Client: The target is the abasic site processing protein from Vibrio.

Target sequence: MCGRLNVINEPLCRIVSAQLGISFKTETNKDLRPTQIVSTVGAVHGELQQLDLPWGIQPDWANNLIINAKAETVAVKATFAHAFEFNRVVVPCSGWYEWQEENGKKVKYLFSPGESDVLYMAGIALNEAKDLVTLTTEPNKQCSEFHHRMPLLIPDNEVLNWISGEGKSVYKLLDNQFNETLTIKNAD

Starting binder: NEDEAIIHEIKQDWESFLLHDKKYKEAIKKKKAGEISDDDFDEAYRLYLRAARLYVDEYEEHLAEHPELLAKHPEFRRNYEALKKILEQ

Folding the sequences together gives this model.
């Protein structure tokens, strides 16, 4: 469930730095997991900068680590609404993994950009912008054959609006706008 | 414990509904006074419906897995039925 990332530092760092006008740096991690530090991009005092955030929160009332928020209700669920309004981030990555049960075994699949070189996952930063939660949405046709949820992916030309926009233009991005064909491969 | 987490979540979802219900009612007053744009009014209504949907969906999810716990809290069901009615309009 949208809880395992593939991060290959190049060309990711070069492309993200050029597209967002910052010095984005991360290390290759082909198996990035919840609780680990994730390189994100957000706005601090109106300027884009990299934020390296541990993935997940565990509020006092929760039994389990919370790593995702549903895009459909993120703006109104009390746990997430403040961070959605004030602390939106993107997670630049090379792909993510999902597992699908096939003949009694779980098969690992890697979802990667098919045309671009970078995916931008929508996220929010909770606990005074210190902890990352990524957003999920209903899967598109391609992804629905593998899993009942997918990450909310922000198209390249909407990343600045997701991070820094206001009002209706941001709420529109909670509806899955991503339309690039993904490359999906067995990653066992 | 898990029961406490479920109760906490349902209560929070109800408080979110009350917040957005209040904002929507304020938006109605502002619309009558010509003091709110159509876009901002529509957004207040949309968020009000989303908050109702959040409560209904999470109540149903917890009811399917923890019916005996929810039976101890009839106020949650009364709220659920009220919000379902709103959503059926």
């Amino acid at each position: 469930m949208c809880g395992r990332l593939n991060v290959i530092n190049e060309p990711l760092c070069r492309i993200v730095s050029a597209q967002l006008g910052i010095s984005f740096k991360t290390e290759t991690n082909k198996d990035l997991r919840p609780t680990q530090i994730v390189s994100t991009v957000g706005a601090v005092h109106g300027e884009l900068q990299q934020l390296d955030l541990p993935w997940g929160i565990q509020p006092d009332w929760a039994n389990n680590l919370i790593i995702n928020a549903k895009a459909e209700t993120v703006a109104v669920k009390a746990t997430f609404a403040h961070a959605f309004e004030f602390n939106r981030v993107v997670v630049p990555c090379s792909g993510w993994y999902e597992w699908q049960e096939e003949n009694g075994k779980k098969v690992k699949y890697l979802f990667s950009p098919g045309e671009s070189d970078v995916l931008y996952m929508a996220g929010i930063a909770l606990n005074e912008a210190k902890d990352l939660v990524t957003l999920t949405t209903e899967p598109n046709k391609q992804c629905s054959e593998f899993h009942h949820r997918m990450p909310l992916l922000i198209p390249d030309n909407e990343v600045l609006n997701w991070i820094s926009g206001e009002g209706k233009s941001v709420y529109k991005l909670l509806d899955n706008q991503f339309n690039e064909t993904l490359t999906i491969k067995n990653a066992d | 414990n898990e029961d406490e987490a479920i109760i906490h979540e349902i209560k929070q979802d109800w408080e979110s509904f009350l917040l957005h219900d209040k904002k929507y009612k304020e938006a109605i007053k502002k619309k009558k006074a010509g003091e709110i744009s159509d876009d901002d009014f529509d957004e207040a209504y949309r968020l009000y419906l989303r908050a109702a949907r959040l409560y209904v969906d999470e109540y149903e999810e917890h009811l399917a897995e923890h019916p005996e716990l929810l039976a101890k809290h009839p106020e949650f069901r009364r709220n659920y039925e009220a919000l379902k009615k709103i959503l059926e309009q």

Consultant: Every structure here, and every gain, loss or lack of change, is computed rather than measured.

Client: The first trial is Ser16Val, in helix 1 of the binder. What happens?

Consultant: Ser16 hydrogen bonds to the backbone of target Val76. With valine, computed binding goes down. The new side chain rests against Val76 but has no hydroxyl to make that bond, which probably explains the loss. Binder Leu47 also loses touch with Val76. The starting binder remains the template, the best design so far, on which each mutation is made.

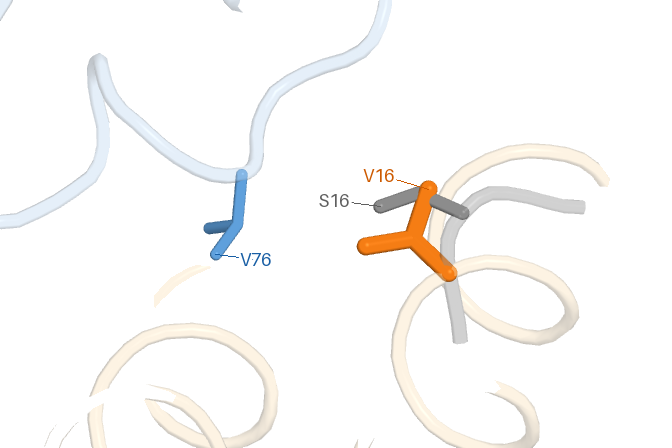
Ser16Val beside target Val76, with the old side chain gray, the new one orange and the target blue. In every panel, a dashed line is a polar contact in that particular model; the text counts only contacts that most of the models share.

Client: What about Leu54Gln, in helix 2?

Consultant: Leu54 lies against Thr73, Val76 and Lys77 in a target loop. Predicted affinity falls sharply, and the binder can no longer be placed reliably. A polar amide is probably a poor partner for the nonpolar parts of those residues.

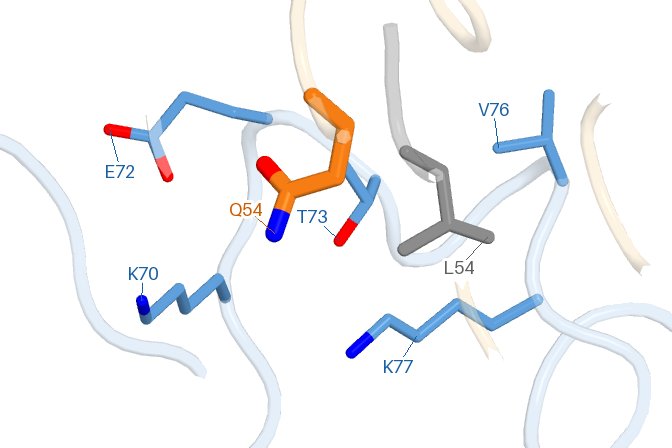
Leu54Gln with target Thr73, Val76 and Lys77.

Client: And Leu47Arg, on the same helix?

Consultant: Leu47 spans target Val76 in the loop and Tyr171 in a helix. Computed binding goes far down. There is no dependable pose to inspect, but a long, charged side chain likely suits this hydrophobic spot badly.

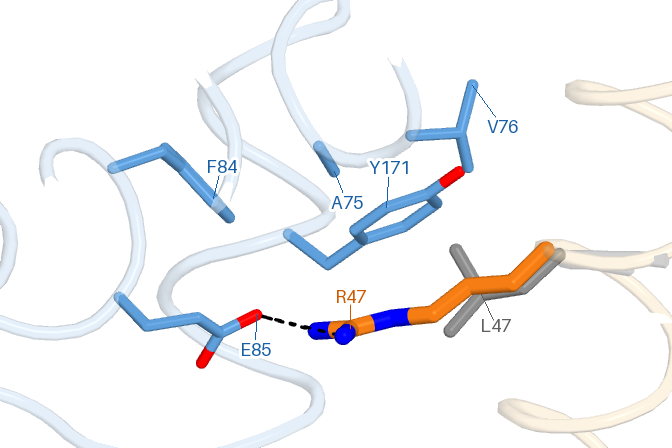
Leu47Arg among target residues including Ala75, Val76 and Tyr171.

Client: How does His20Leu fare?

Consultant: His20, in helix 1, leans on target Val76. Predicted affinity is about the same, so histidine stays. Leucine still meets Val76, but the binder shifts: its Glu9 and Asp13 form salt bridges with target Lys70, while Glu9 loses target Lys77, Gln12 leaves target Ala78 and Ser16 loses its hydrogen bond. These gains and losses may cancel.

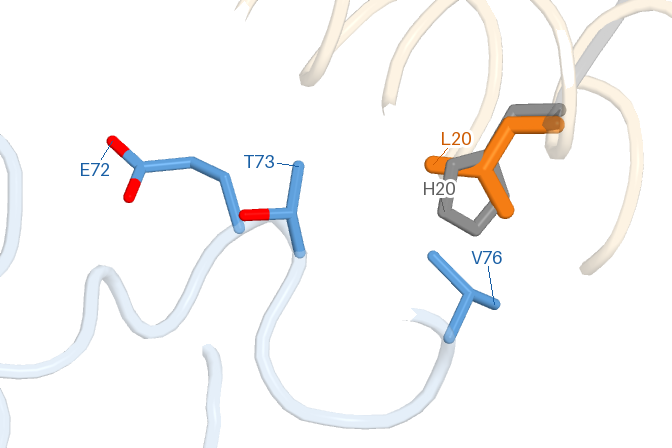
His20Leu near target Glu72, Thr73 and Val76, with the old binder laid onto the new pose.

Client: What does Asp13Leu do?

Consultant: Asp13, in helix 1, forms a salt bridge with target Lys77. The mutation sends computed binding steeply down and leaves the pose uncertain. Replacing a carboxylate with a hydrophobic group beside that lysine is a plausible cause.

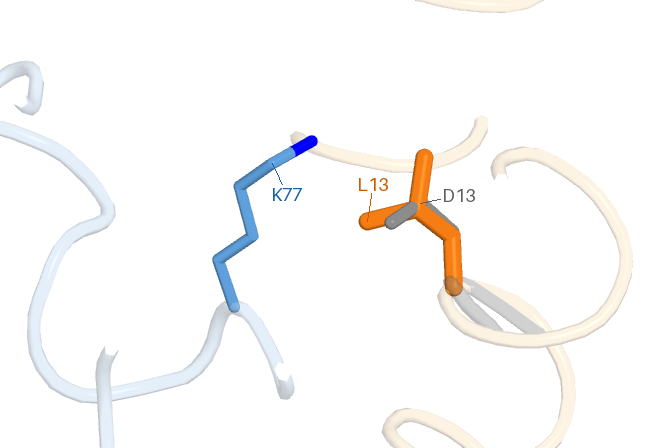
Asp13Leu and target Lys77, with the variant laid onto the earlier pose.

Client: And Arg50Ala?

Consultant: Arg50, in helix 2, sits against target Val76. Predicted affinity rises greatly, and this variant becomes the template. Alanine touches the same valine, so that contact alone does not explain the gain. Perhaps a methyl group lets the helix settle against the loop without having to accommodate a bulky, charged side chain.

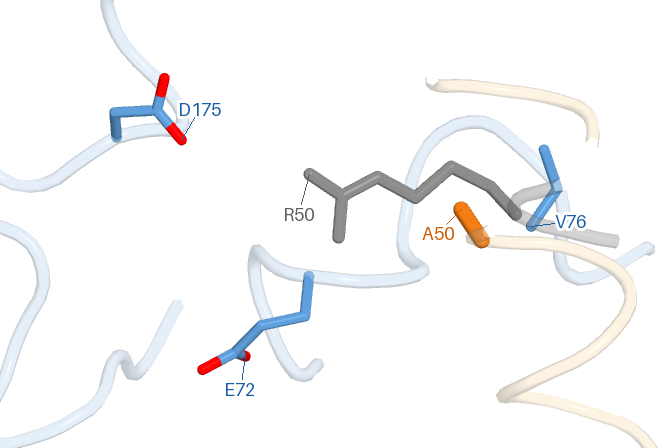
Arg50Ala with target Glu72, Val76 and Asp175.

Client: With Ala50 in place, what comes of Glu58Lys?

Consultant: Glu58, in helix 2, makes a salt bridge with target Lys77. Computed binding goes down a long way. Lys58 finds no stable partner, and the interface rearranges. Binder Glu9, Gln12 and Leu47 lose target Lys77, Ala78 and Val76 respectively, while Ser16 and His20 gain hydrogen bonds to the target backbone. Repulsion between the two lysines may be responsible.

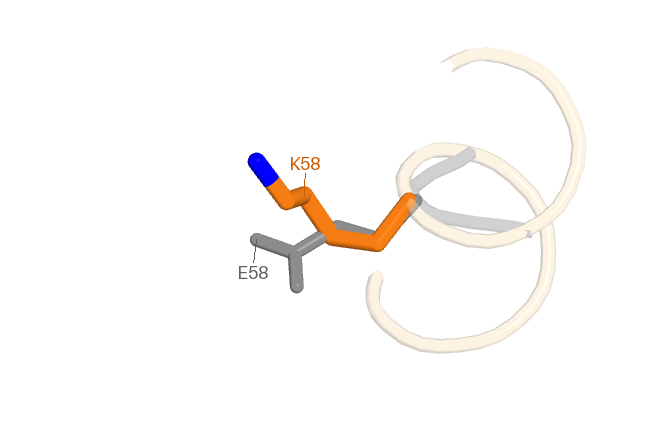
Glu58Lys, with the old binder laid onto the new pose and no target residue near enough to draw.

Client: What about Glu9Ile, in helix 1?

Consultant: Glu9 also pairs with the charge of target Lys77. Predicted affinity holds about level, and the template is unchanged. Isoleucine lies against target Trp61 instead, so a hydrophobic contact may make up for the salt bridge.

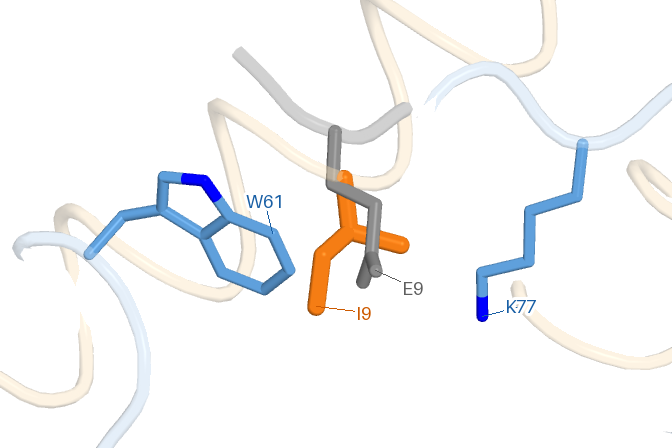
Glu9Ile with target Trp61 and Lys77.

Client: And Glu2Ser, near the binder's N terminus?

Consultant: Glu2 only grazes target Asn63. Computed binding is essentially unchanged, so glutamate stays. Serine makes the same faint contact, suggesting that this position contributes little.

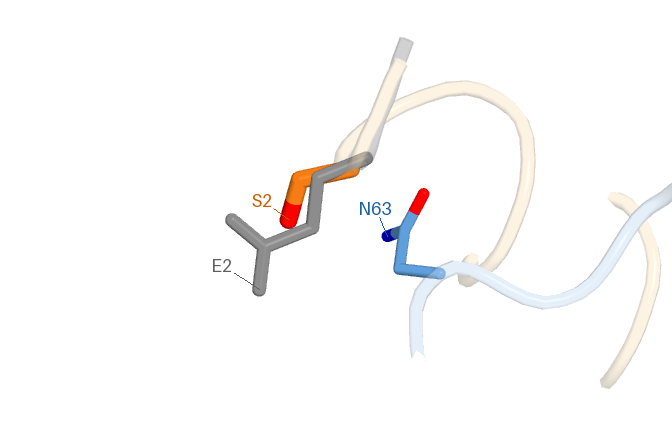
Glu2Ser near target Asn63, with the old binder laid onto the new pose.

Client: How does Ala50His compare with the template?

Consultant: Ala50 is in contact with target Val76. With histidine, predicted affinity falls heavily, and no trustworthy pose emerges. Since both arginine and histidine do much worse than alanine, the likely lesson is that room here is limited.

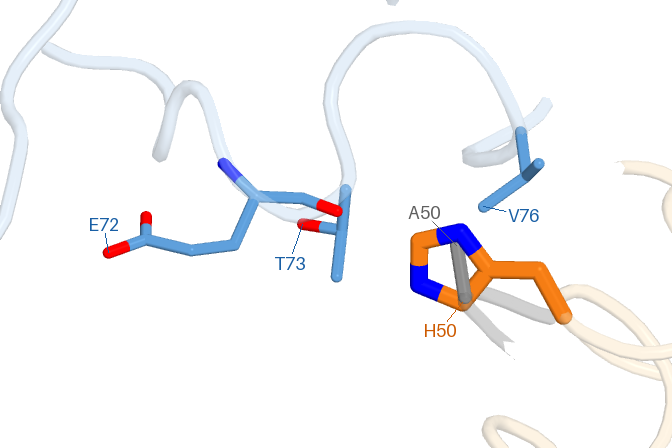
Ala50His with target Glu72, Thr73 and Val76.

Client: What happens with Glu58Tyr?

Consultant: This replaces the glutamate that pairs with target Lys77. Computed binding stays about where it was, and Glu58 is kept. Tyrosine makes no lasting target contact, but binder Asp13 picks up a salt bridge to Lys77 that the current template lacks. The bridge from position 58 thus seems replaceable, which points to positive charge as the trouble with lysine there.

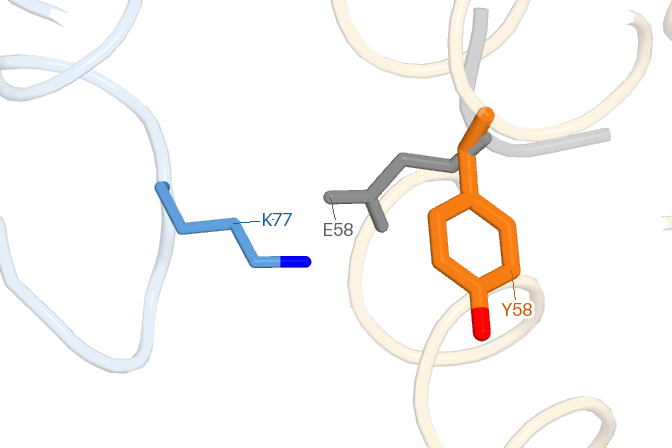
Glu58Tyr and target Lys77.

Client: And Leu54Phe?

Consultant: Leu54 nestles among target Thr73, Val76 and Lys77. There is a large fall in predicted affinity, and the binder's placement becomes unreliable. Phenylalanine is hydrophobic too, so size and shape probably matter here as well as polarity.

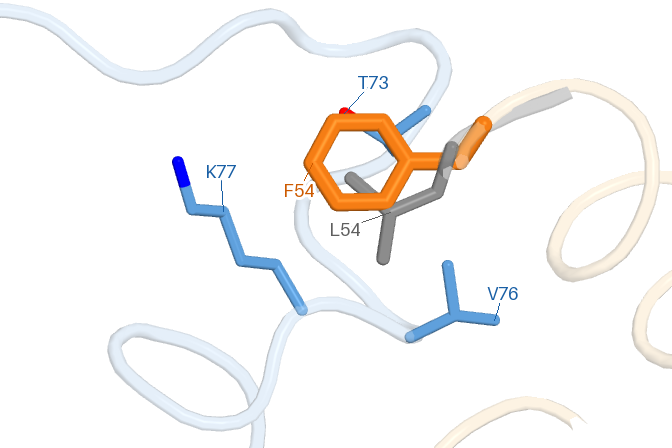
Leu54Phe with target Thr73, Val76 and Lys77.

Client: What does His20Val give?

Consultant: His20 rests on target Val76. Computed binding goes down markedly. The new valine scarcely reaches that residue. Given that leucine is tolerated on the earlier template, this position appears to need reach more than histidine's particular chemistry. Valine's lower preference for helices may add to the cost.

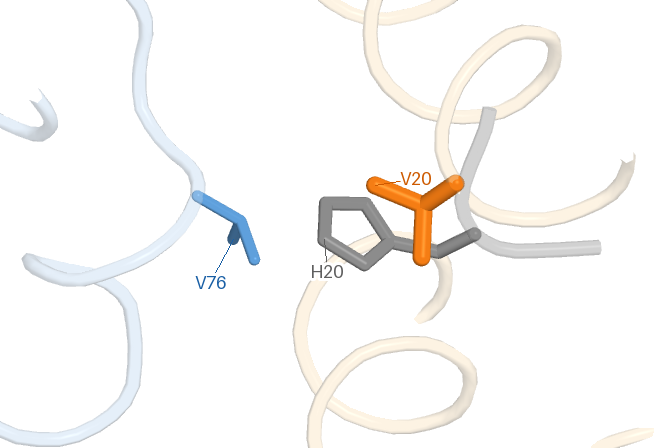
His20Val beside target Val76.

Client: How about Leu54Asn?

Consultant: Again the leucine starts out touching target Thr73, Val76 and Lys77. Predicted affinity falls far below the template's. Asparagine keeps only Thr73, although binder Asp13 gains a salt bridge to Lys77. Together with glutamine and phenylalanine, this suggests a site that needs a nonpolar side chain of about leucine's shape.

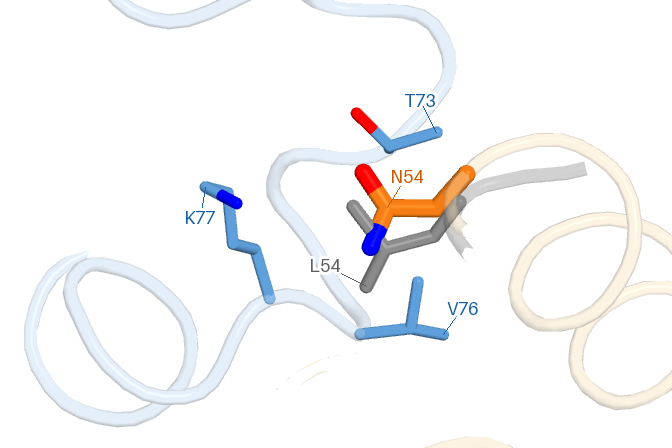
Leu54Asn with target Thr73, Val76 and Lys77.

Client: And Glu9Thr?

Consultant: Glu9 has its salt bridge with target Lys77. Computed binding hardly moves, and the template stands. Threonine merely brushes target Trp61 and Lys77. As it does about as well as glutamate or isoleucine, neither the salt bridge nor firm contact with Trp61 seems essential at this position.

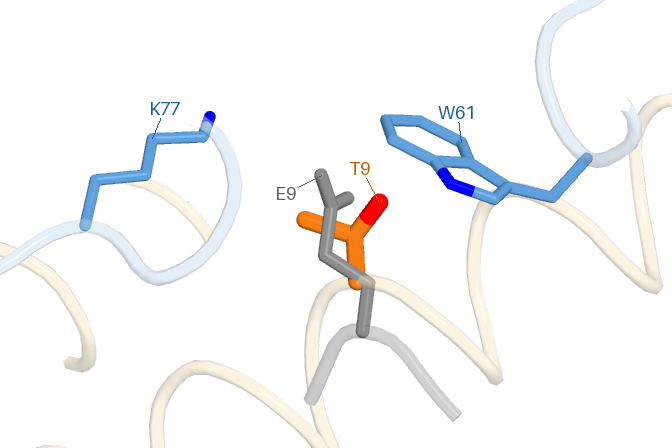
Glu9Thr with target Trp61 and Lys77.

Client: What is the effect of Glu2Tyr?

Consultant: Glu2 has just a glancing contact with target Asn63. Predicted affinity is much the same, so the mutation is not carried forward. Tyrosine does lie more fully against Asn63, but extra contact at this edge apparently adds little.

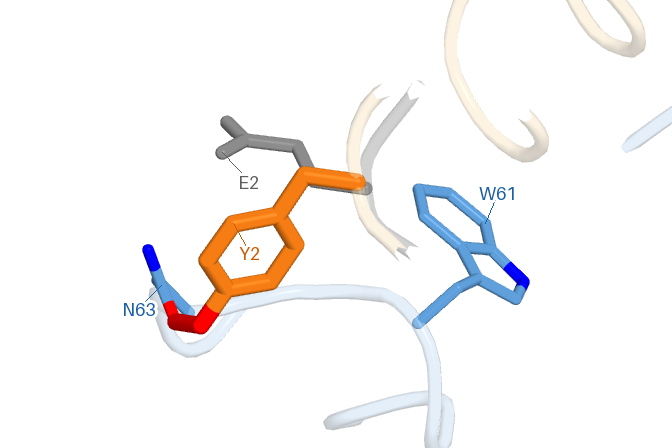
Glu2Tyr near target Trp61 and Asn63.

Client: What about Arg46Tyr, in helix 2?

Consultant: Arg46 has no consistent contact with the target. Computed binding goes up, and Tyr46 joins Ala50 in the template. The new ring lies against target Tyr171. The gain probably comes from aromatic packing, which extends the interface along the target's helix.

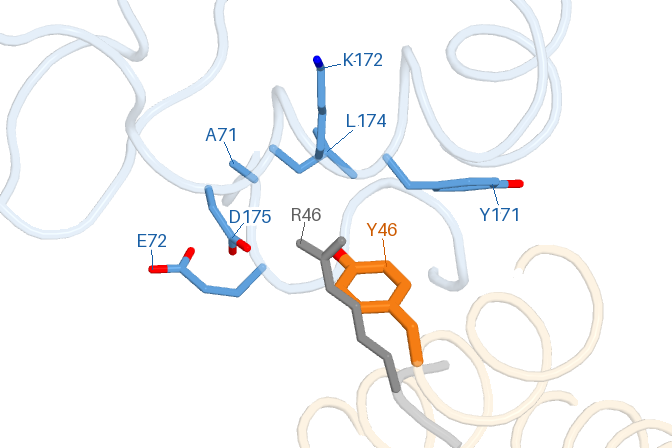
Arg46Tyr among target residues including Tyr171, Leu174 and Asp175.

Client: And Glu43Ile, one helical turn away?

Consultant: Glu43 touches target Tyr171. Predicted affinity rises, and this variant becomes the template. Isoleucine keeps Tyr171 and adds target Gly167 and Lys168. Binder Asp42 also gains packing and a salt bridge with Lys168, while binder Glu61 loses a bridge to target Lys70. A branched hydrophobic side chain likely covers this patch better, though the new charge pair may contribute too.

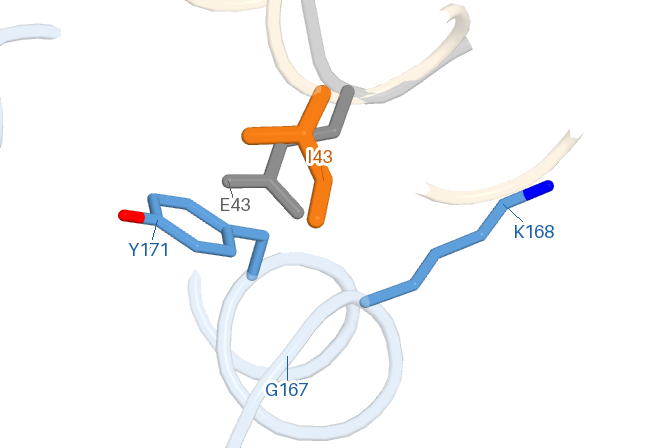
Glu43Ile with target Gly167, Lys168 and Tyr171.

Client: Which design is best overall?

Consultant: The one combining Glu43Ile, Arg46Tyr and Arg50Ala. Its predicted affinity is far above the starting binder's, and its interface is modelled with confidence.

Final sequence: NEDEAIIHEIKQDWESFLLHDKKYKEAIKKKKAGEISDDDFDIAYYLYLAAARLYVDEYEEHLAEHPELLAKHPEFRRNYEALKKILEQ

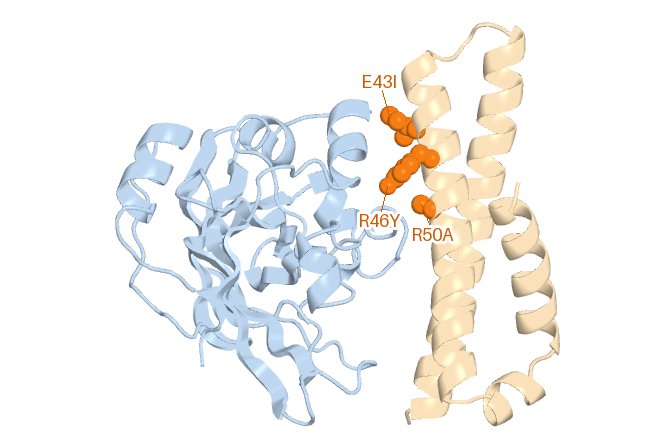
The whole final complex, with the target pale blue, the binder pale orange and the changed side chains Ile43, Tyr46 and Ala50 as orange spheres.

Client: So what does this target want from a binder?

Consultant: The predictions favor a close fit around target Val76, supplied by binder His20, Leu47, Ala50, Ala51 and Leu54, with Ser16 hydrogen bonding to its backbone. They prefer leucine at 47 and 54, a very small side chain at 50, and the reach of histidine or leucine at 20. On the target helix around Tyr171, they favor hydrophobic and aromatic cover from Ile43 and Tyr46.

Acidic binder residues flank these patches, with Asp39 and Asp42 meeting target Lys168, and Glu9 and Glu58 meeting target Lys77. Either glutamate can be replaced with little predicted cost, and position 2 is also tolerant. Asp13 is best kept, since leucine there does badly on the starting binder, even though its salt bridge is absent from the final model.

The predictions argue against bulk at 50, polar or aromatic replacements at 54, positive charge at 47 or 58, and valine at 16 or 20.